A surface crowded with lysine and arginine poses an awkward chemical problem. These side chains are long, flexible and comfortable in water, so a binder has to offer their charged tips and greasy stems something better than solvent. The site considered here, on the bacterial small ribosomal subunit protein bS20, is such a surface: mostly helical and strongly basic, with a few hydrophobic residues among the charges.

Target sequence: MANAKSGKKKLGRGRHASTIKRERQNKKRRAINRHNVSTMRTAVKKVRVNLSDETLKEVLPLLAKCVQKGIIHKNKAARLKSRLTKAVNKAK

Starting binder, a minibinder of 75 residues: SDSNLLAEFYSKFIKYMEAKPNDPSFLEMPEIKNIVKRMSDSQKQVFVDEILDEPEEFGILGKFAAEYVKKRIGQ

This is the structural model for those sequences.
Amino acid sequence: MANAKSGKKKLGRGRHASTIKRERQNKKRRAINRHNVSTMRTAVKKVRVNLSDETLKEVLPLLAKCVQKGIIHKNKAARLKSRLTKAVNKAK
Amino acid sequence: SDSNLLAEFYSKFIKYMEAKPNDPSFLEMPEIKNIVKRMSDSQKQVFVDEILDEPEEFGILGKFAAEYVKKRIGQ
């Protein structure tokens, strides 16, 4: 007889409420981080395919957000900002 | 204008990499060779520095493109 009929976690021991809350919060945090990375990477790509002040201006706050969230290290964000800025200025 | 060769090369490189990420033929295309030939040494250096600062983002094609362009600085 398959446990799918119970629809509950009767086979396992009950989960502590703090563990369930932590797992739910971790799933939410991972989804938010995934979105922030995707948004940042899209903006970086836009700069690279269209080297302009307009696209560069869009990427800078997204880099700062990713640093704040711990997604990228501040040194990586600074290097990326510096490289993109130099590329934009050289394309003018 | 002619001063925008870095922008043209960068755009073509990124678009090609997205479409054919493992295809080295990019650097054999006459159009691409011509753009690189016309880029200034400083434009070449800007491209090379960007690619080599993030090698994981550009993979093997980026490494080959950076080497191709770097070899032509000062030519």

In the starting model, binder helix 1 lies against target K45, R48, V49 and L51. Helix 4 and the loop after it present acidic side chains to target R41, R48, R79 and R83, and that helix also reaches K90. Every structure and binding outcome here comes from computation, and nothing has been measured. Each candidate is built on, and compared with, the best design so far, called the baseline. Substituted positions always belong to the binder.

## Candidate 1: positions 3 and 7

The substitutions are S to Q at position 3 and A to I at position 7. S3, in a loop, grazes target K90, A91 and K92, while A7, on helix 1, rests against target L51. The bottom line on this pair is much poorer predicted binding. The model cannot place the variant reliably. Isoleucine may crowd a spot that suits alanine, but either change could be responsible.

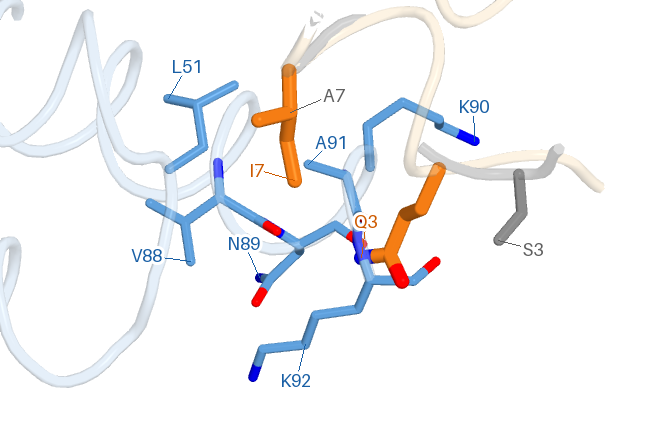
S to Q at position 3 and A to I at position 7, overlaid on the baseline pose near target L51 and K90 to K92, with old side chains gray, new ones orange and target residues blue. These views use one predicted model apiece and draw its polar contacts as dashes; the text goes by what most predictions agree on, which may be fewer bonds.

## Candidate 2: position 18

Here the change is E to L at position 18. E18, on helix 1, lies along target K45 and forms a salt bridge with it. So, against the baseline, the variant is predicted to bind more weakly. No dependable pose emerges. Leucine could cover the lysine's stem but cannot pair with its charge, which may explain the loss.

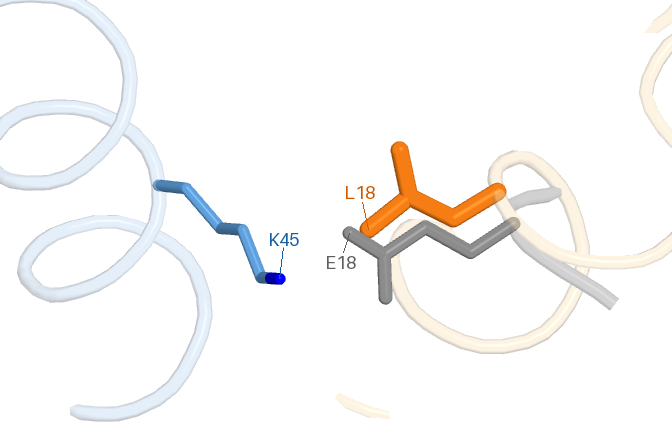
E to L at position 18, beside target K45.

## Candidate 3: positions 10 and 57

This candidate combines Y to L at position 10 with E to K at position 57. Y10, on helix 1, touches target R48 and L51, and the loop residue E57 pairs with target R41. Together they may render the binder far less potent, according to the prediction. Its placement is uncertain. Losing an aromatic face and bringing a positive charge toward an arginine are both plausible costs.

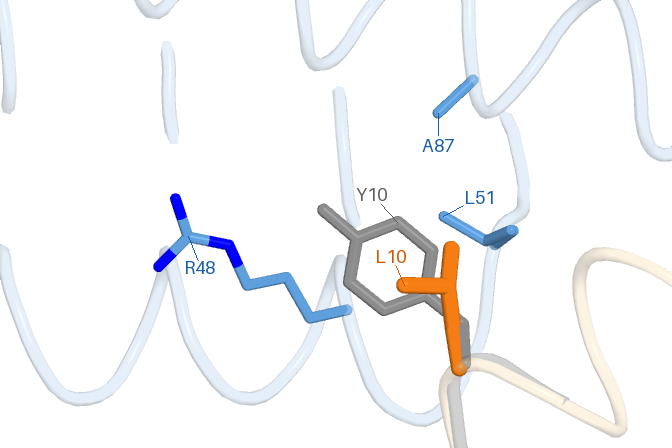
Y to L at position 10, overlaid on the baseline pose near target R48, L51 and A87.

## Candidate 4: position 49

The substitution is D to Q at position 49, on helix 4, where the aspartate makes a salt bridge with target R83. The computed bottom line is poorer binding, and the model settles on no clear arrangement. Glutamine can hydrogen-bond but is longer and neutral, so the missing charge is a likely cause.

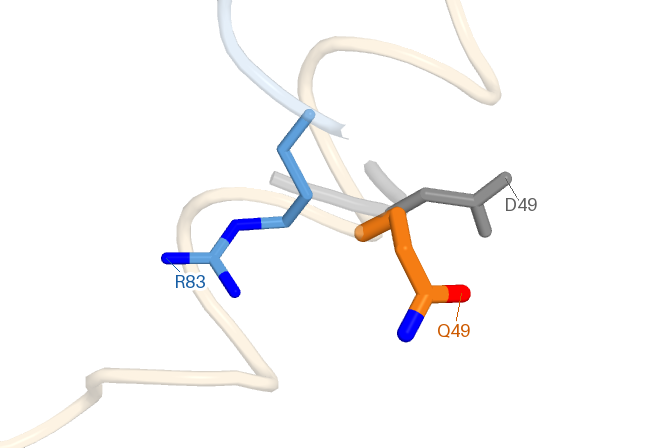
D to Q at position 49, beside target R83.

## Candidate 5: positions 7 and 50

A to I at position 7 now comes with E to R at position 50. A7 contacts target L51, and E50, on helix 4, pairs with target R48. So, relative to the baseline, predicted binding is much weaker. The pose is too uncertain to read. An arginine facing target arginines should be repelled, though the isoleucine may contribute too.

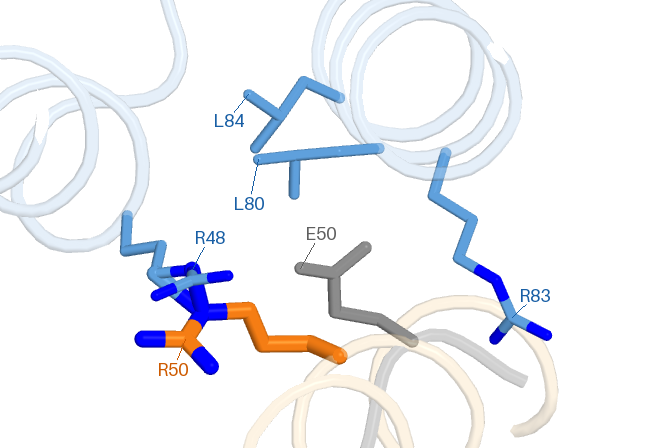
E to R at position 50, among target R48, L80, R83 and L84.

## Candidate 6: positions 10 and 57

The changes are Y to P at position 10 and E to R at position 57. The tyrosine leans on target R48 and L51, and the glutamate bridges to target R41. The prediction is that these leave the binder far less potent, with no trustworthy pose. Proline lacks the backbone NH that a helix needs, and arginine reverses the charge facing R41. Either could be enough.

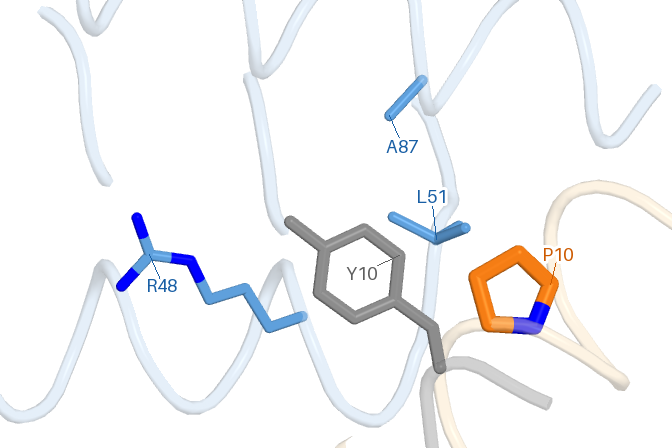
Y to P at position 10, overlaid on the baseline pose near target R48, L51 and A87.

## Candidate 7: positions 7 and 18

This candidate carries A to E at position 7 and E to K at position 18. A7 sits against target L51, and E18 pairs with target K45. The bottom line is a large predicted loss of binding. The model finds no convincing way to dock it. A charge beside leucine and a lysine facing lysine both look unfavorable, and their effects cannot be separated.

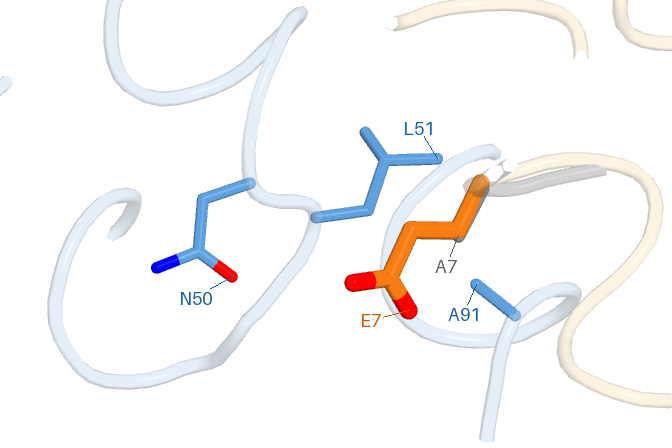
A to E at position 7, overlaid on the baseline pose near target N50, L51 and A91.

## Candidate 8: position 10

The only change is Y to E at position 10, replacing the ring that touches target R48 and L51. So, compared with the baseline, the variant is expected to bind far more weakly. Its pose is unresolved. Although glutamate could in principle pair with R48, this position apparently needs a broad surface against the arginine more than an opposite charge.

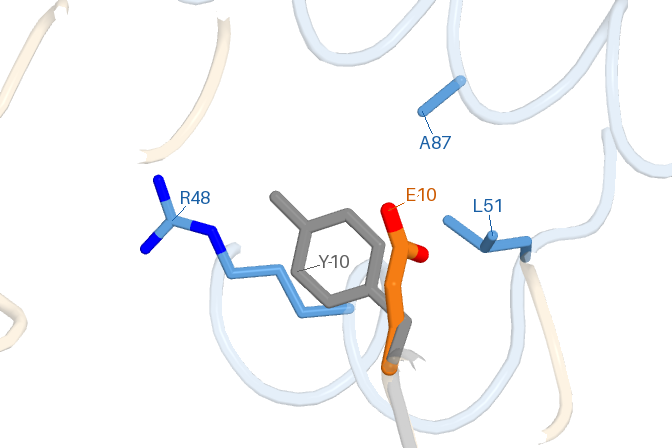
Y to E at position 10, overlaid on the baseline pose near target R48, L51 and A87.

## Candidate 9: positions 7 and 57

A to V at position 7 accompanies E to M at position 57. The alanine meets target L51, and the glutamate pairs with target R41. In the model, the two make the binder much less potent and leave its placement in doubt. Valine is bulkier than alanine and less suited to a helix, while methionine gives up the salt bridge. Neither can be singled out.

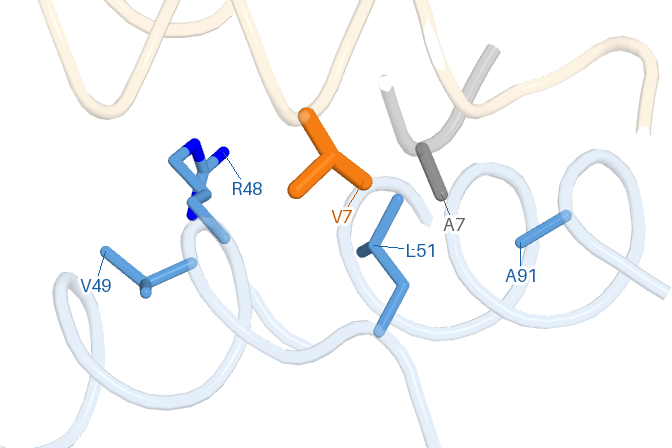
A to V at position 7, near target R48, V49, L51 and A91.

## Candidate 10: position 53

Here the substitution is D to S at position 53, on helix 4, where the aspartate bridges to target R79. The bottom line is poorer predicted binding. S53 rests against target R83 instead, and binder Y10 gains a hydrogen bond to target R48. These contacts seem not to repay the lost charge pair.

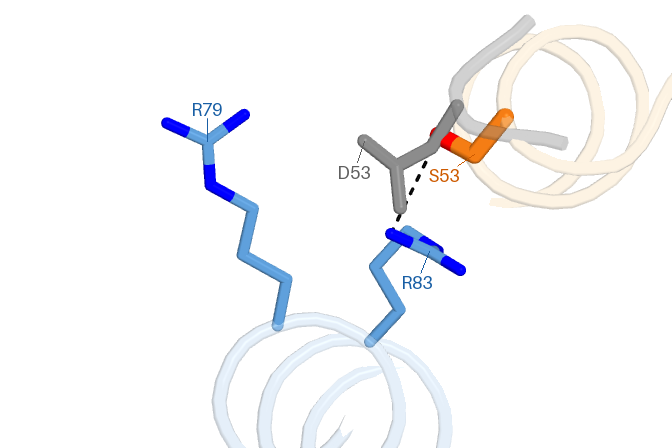
D to S at position 53, near target R79 and R83.

## Candidate 11: position 58

The change is F to L at position 58, a loop residue whose ring lies against target R48. So, next to the baseline, this variant is computed to bind much more weakly. No reliable pose is found. Leucine is also hydrophobic, which suggests that the ring's size or flat shape matters, either against the arginine or in holding the loop.

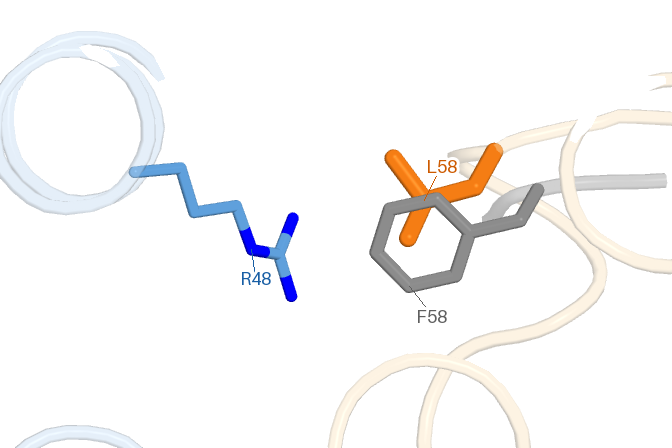
F to L at position 58, beside target R48.

## Candidate 12: position 50

This candidate has E to T at position 50, where the glutamate forms a salt bridge with target R48. The substitution is predicted to render the binder far less potent, and the model cannot settle its position. Threonine is short, neutral and a poor helix former. Since arginine here also accompanied a large loss, the acid itself is probably important.

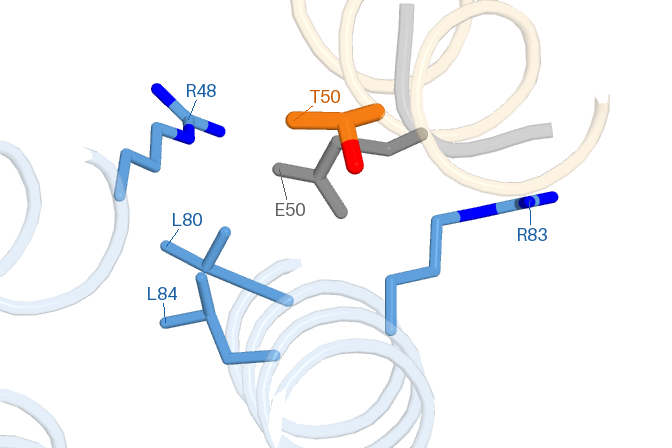
E to T at position 50, among target R48, L80, R83 and L84.

## Candidate 13: positions 19 and 54

The substitutions are A to V at position 19 and E to D at position 54. A19, on helix 1, has no consistent target contact, and the loop residue E54 pairs with target R48. The bottom line is improved predicted binding, and both changes enter the baseline.

V19 still makes no lasting contact, but D54 now bridges to target K76. Binder E57 picks up a salt bridge with R48, and binder E50 gains contact with target R83. The shorter acid may let the charges find better partners, though an indirect contribution from valine cannot be excluded.

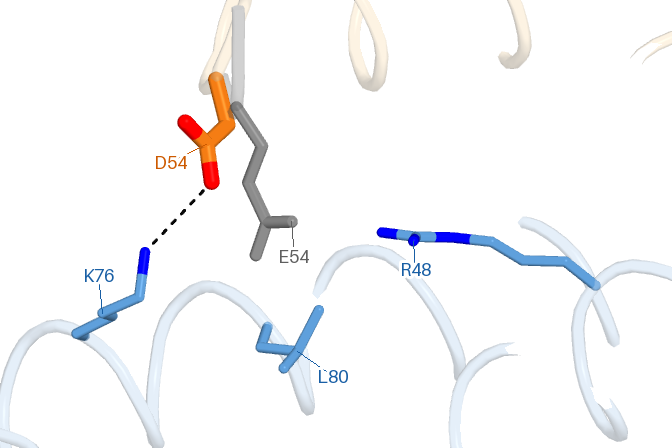
E to D at position 54, near target R48, K76 and L80.

## Candidate 14: position 14

The change is I to Y at position 14, on helix 1, where isoleucine touches target R48 and V49. So, against the baseline, the variant is predicted to bind more tightly, and it is carried forward.

Y14 keeps both contacts, reaches target K45 and hydrogen-bonds to R48. The pose shifts: binder A7 gains target V49, while binder E50 lies against R48 and bridges to target R83. Binder L6 and S42 lose their contacts with target K90, and binder Y10 leaves target L51. Tyrosine probably suits this spot because it offers a ring for the nonpolar stems along with a polar group.

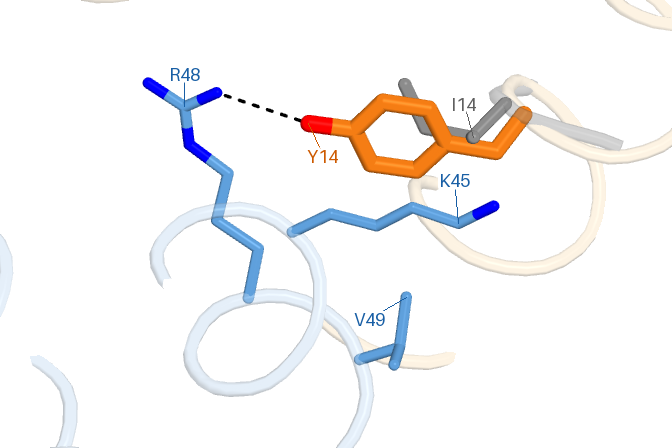
I to Y at position 14, with the old binder overlaid on the new pose near target K45, R48 and V49.

## Candidate 15: position 10

The substitution is Y to W at position 10, where the tyrosine now rests on target R48. By the prediction, it renders the binder more potent, and the baseline adopts it. W10 keeps the R48 contact, and binder S42 regains its hydrogen bond to target K90. The broader ring plausibly covers the arginine better, consistent with the losses seen whenever this position was made nonaromatic.

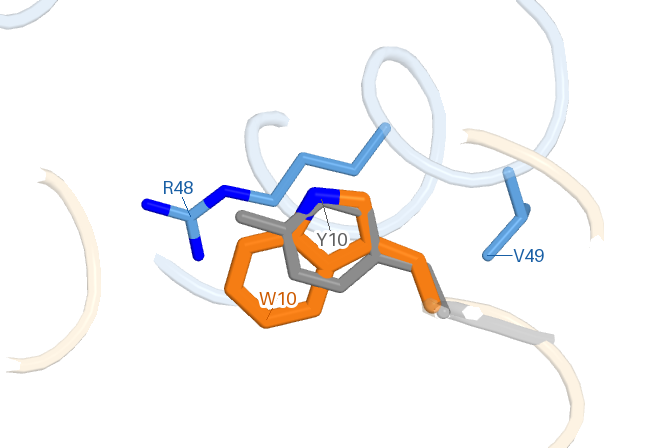
Y to W at position 10, near target R48 and V49.

## Candidate 16: position 3

Here the change is S to A at position 3, which has no persistent target contact in the current baseline. The bottom line is essentially unchanged predicted binding, so the baseline keeps serine. A3 touches target A91, while binder E18 loses its salt bridge to target K45. These changes may offset each other, or both may matter little.

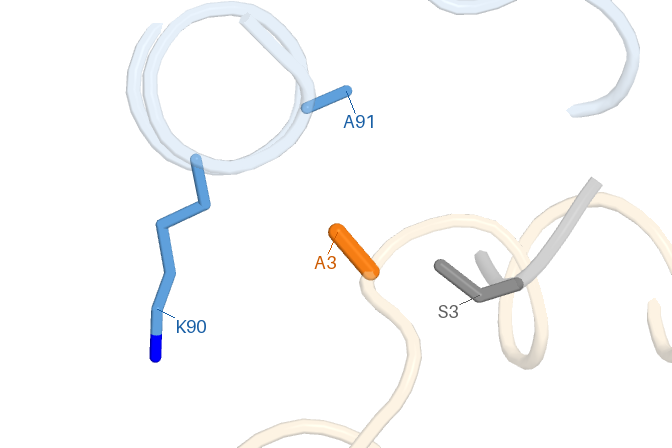
S to A at position 3, with the old binder overlaid on the new pose near target K90 and A91.

## Candidate 17: positions 10 and 17

This candidate pairs W to F at position 10 with M to N at position 17. W10 lies against target R48, and M17, on helix 1, has no regular target partner. So, versus the baseline, the variant is modelled as a weaker binder and is set aside.

F10 still touches R48, as binder F58 now does, and N17 remains free of steady contacts. Binder E50 no longer lies along R48, and binder D54 and E57 lose a salt bridge and a close contact, respectively, with target R41. The smaller ring may support this network less well, but asparagine could also destabilize the helix.

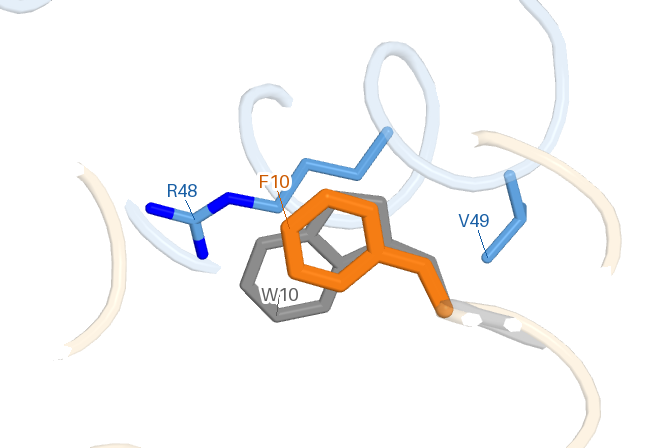
W to F at position 10, near target R48 and V49.

## Candidate 18: position 4

The substitution is N to L at position 4, a loop residue without a stable target contact. It is expected to leave the binder about equally potent and is not kept. L4 only brushes target A91, probably burying too little surface to matter.

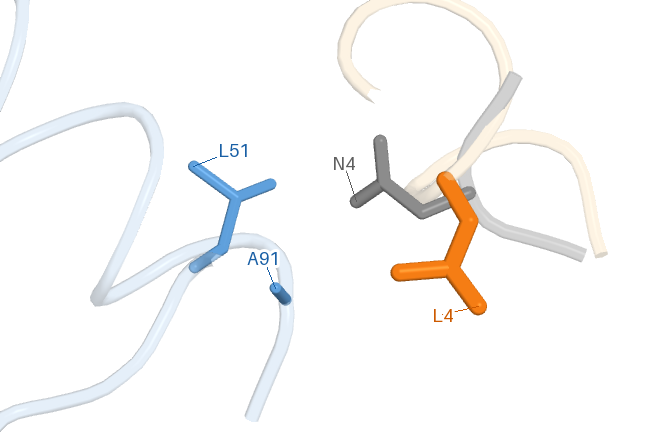
N to L at position 4, near target L51 and A91.

## Candidate 19: position 17

The change is M to K at position 17, where methionine makes no consistent target contact. The bottom line is that predicted binding is about the same, and the baseline stands. K17 also finds no partner, which probably explains why its positive charge is tolerated. Binder E18 again loses its bridge to target K45, suggesting that this pair matters less in the current baseline than at the start.

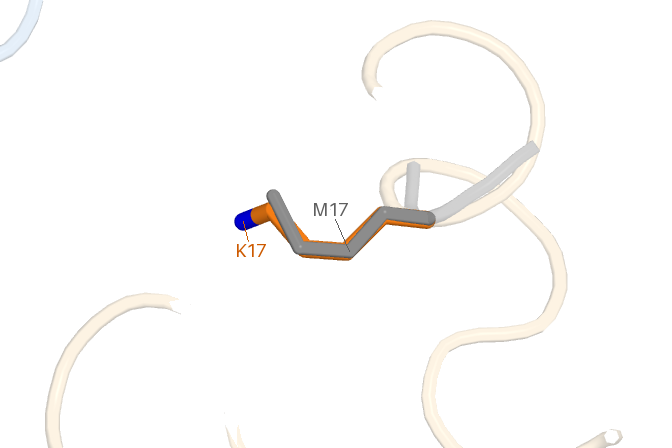
M to K at position 17, with no target residue close enough to be drawn.

## What this target wants

The best design overall is candidate 15, carrying Y to W at position 10, I to Y at position 14, A to V at position 19 and E to D at position 54. It is predicted to bind far better than the starting design, with a confidently modelled interface.

Final binder: SDSNLLAEFWSKFYKYMEVKPNDPSFLEMPEIKNIVKRMSDSQKQVFVDEILDDPEEFGILGKFAAEYVKKRIGQ

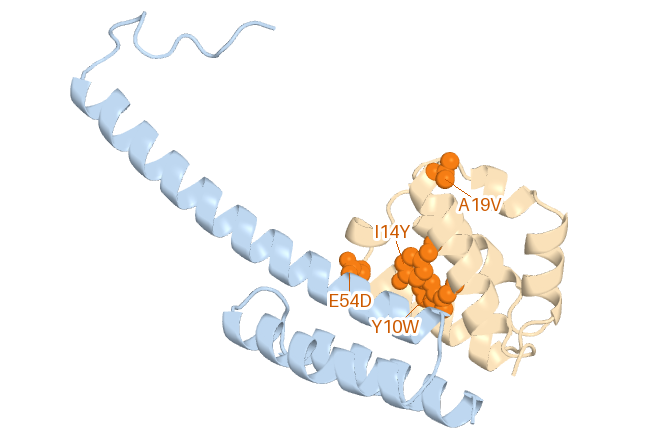
The final complex, with the target pale blue, the binder pale orange and the side chains that differ from the start shown as orange spheres.

The predictions favor large aromatic side chains around target R48: tryptophan at binder position 10, and tyrosine at 14, where it also covers target K45 and V49. Phenylalanine is preferred to leucine at 58, although it has no steady contact in the final model. Binder A7 and S11 fit against target V49, with A7 also meeting L51. Keeping position 7 small is prudent, but larger residues were only tried alongside other changes.

Around this patch, the predictions favor acids. Binder E50 pairs with target R48 and R83, D53 with R79 and R83, D54 with R41 and K76, and E57 with R41. Binder D49 lies against target R83 and E18 pairs with K45, while S42 adds a hydrogen bond to K90. Replacing the acid at 18, 49, 50 or 53 with a neutral residue weakened predicted binding of the starting design. The case for E57 rests on its contacts and on paired substitutions.

The changes to avoid are neutralizing or reversing these acids and giving up the aromatic rings, even for an acid at position 10. Positions 3, 4 and 17 tolerate the single substitutions tried but offer no predicted gain.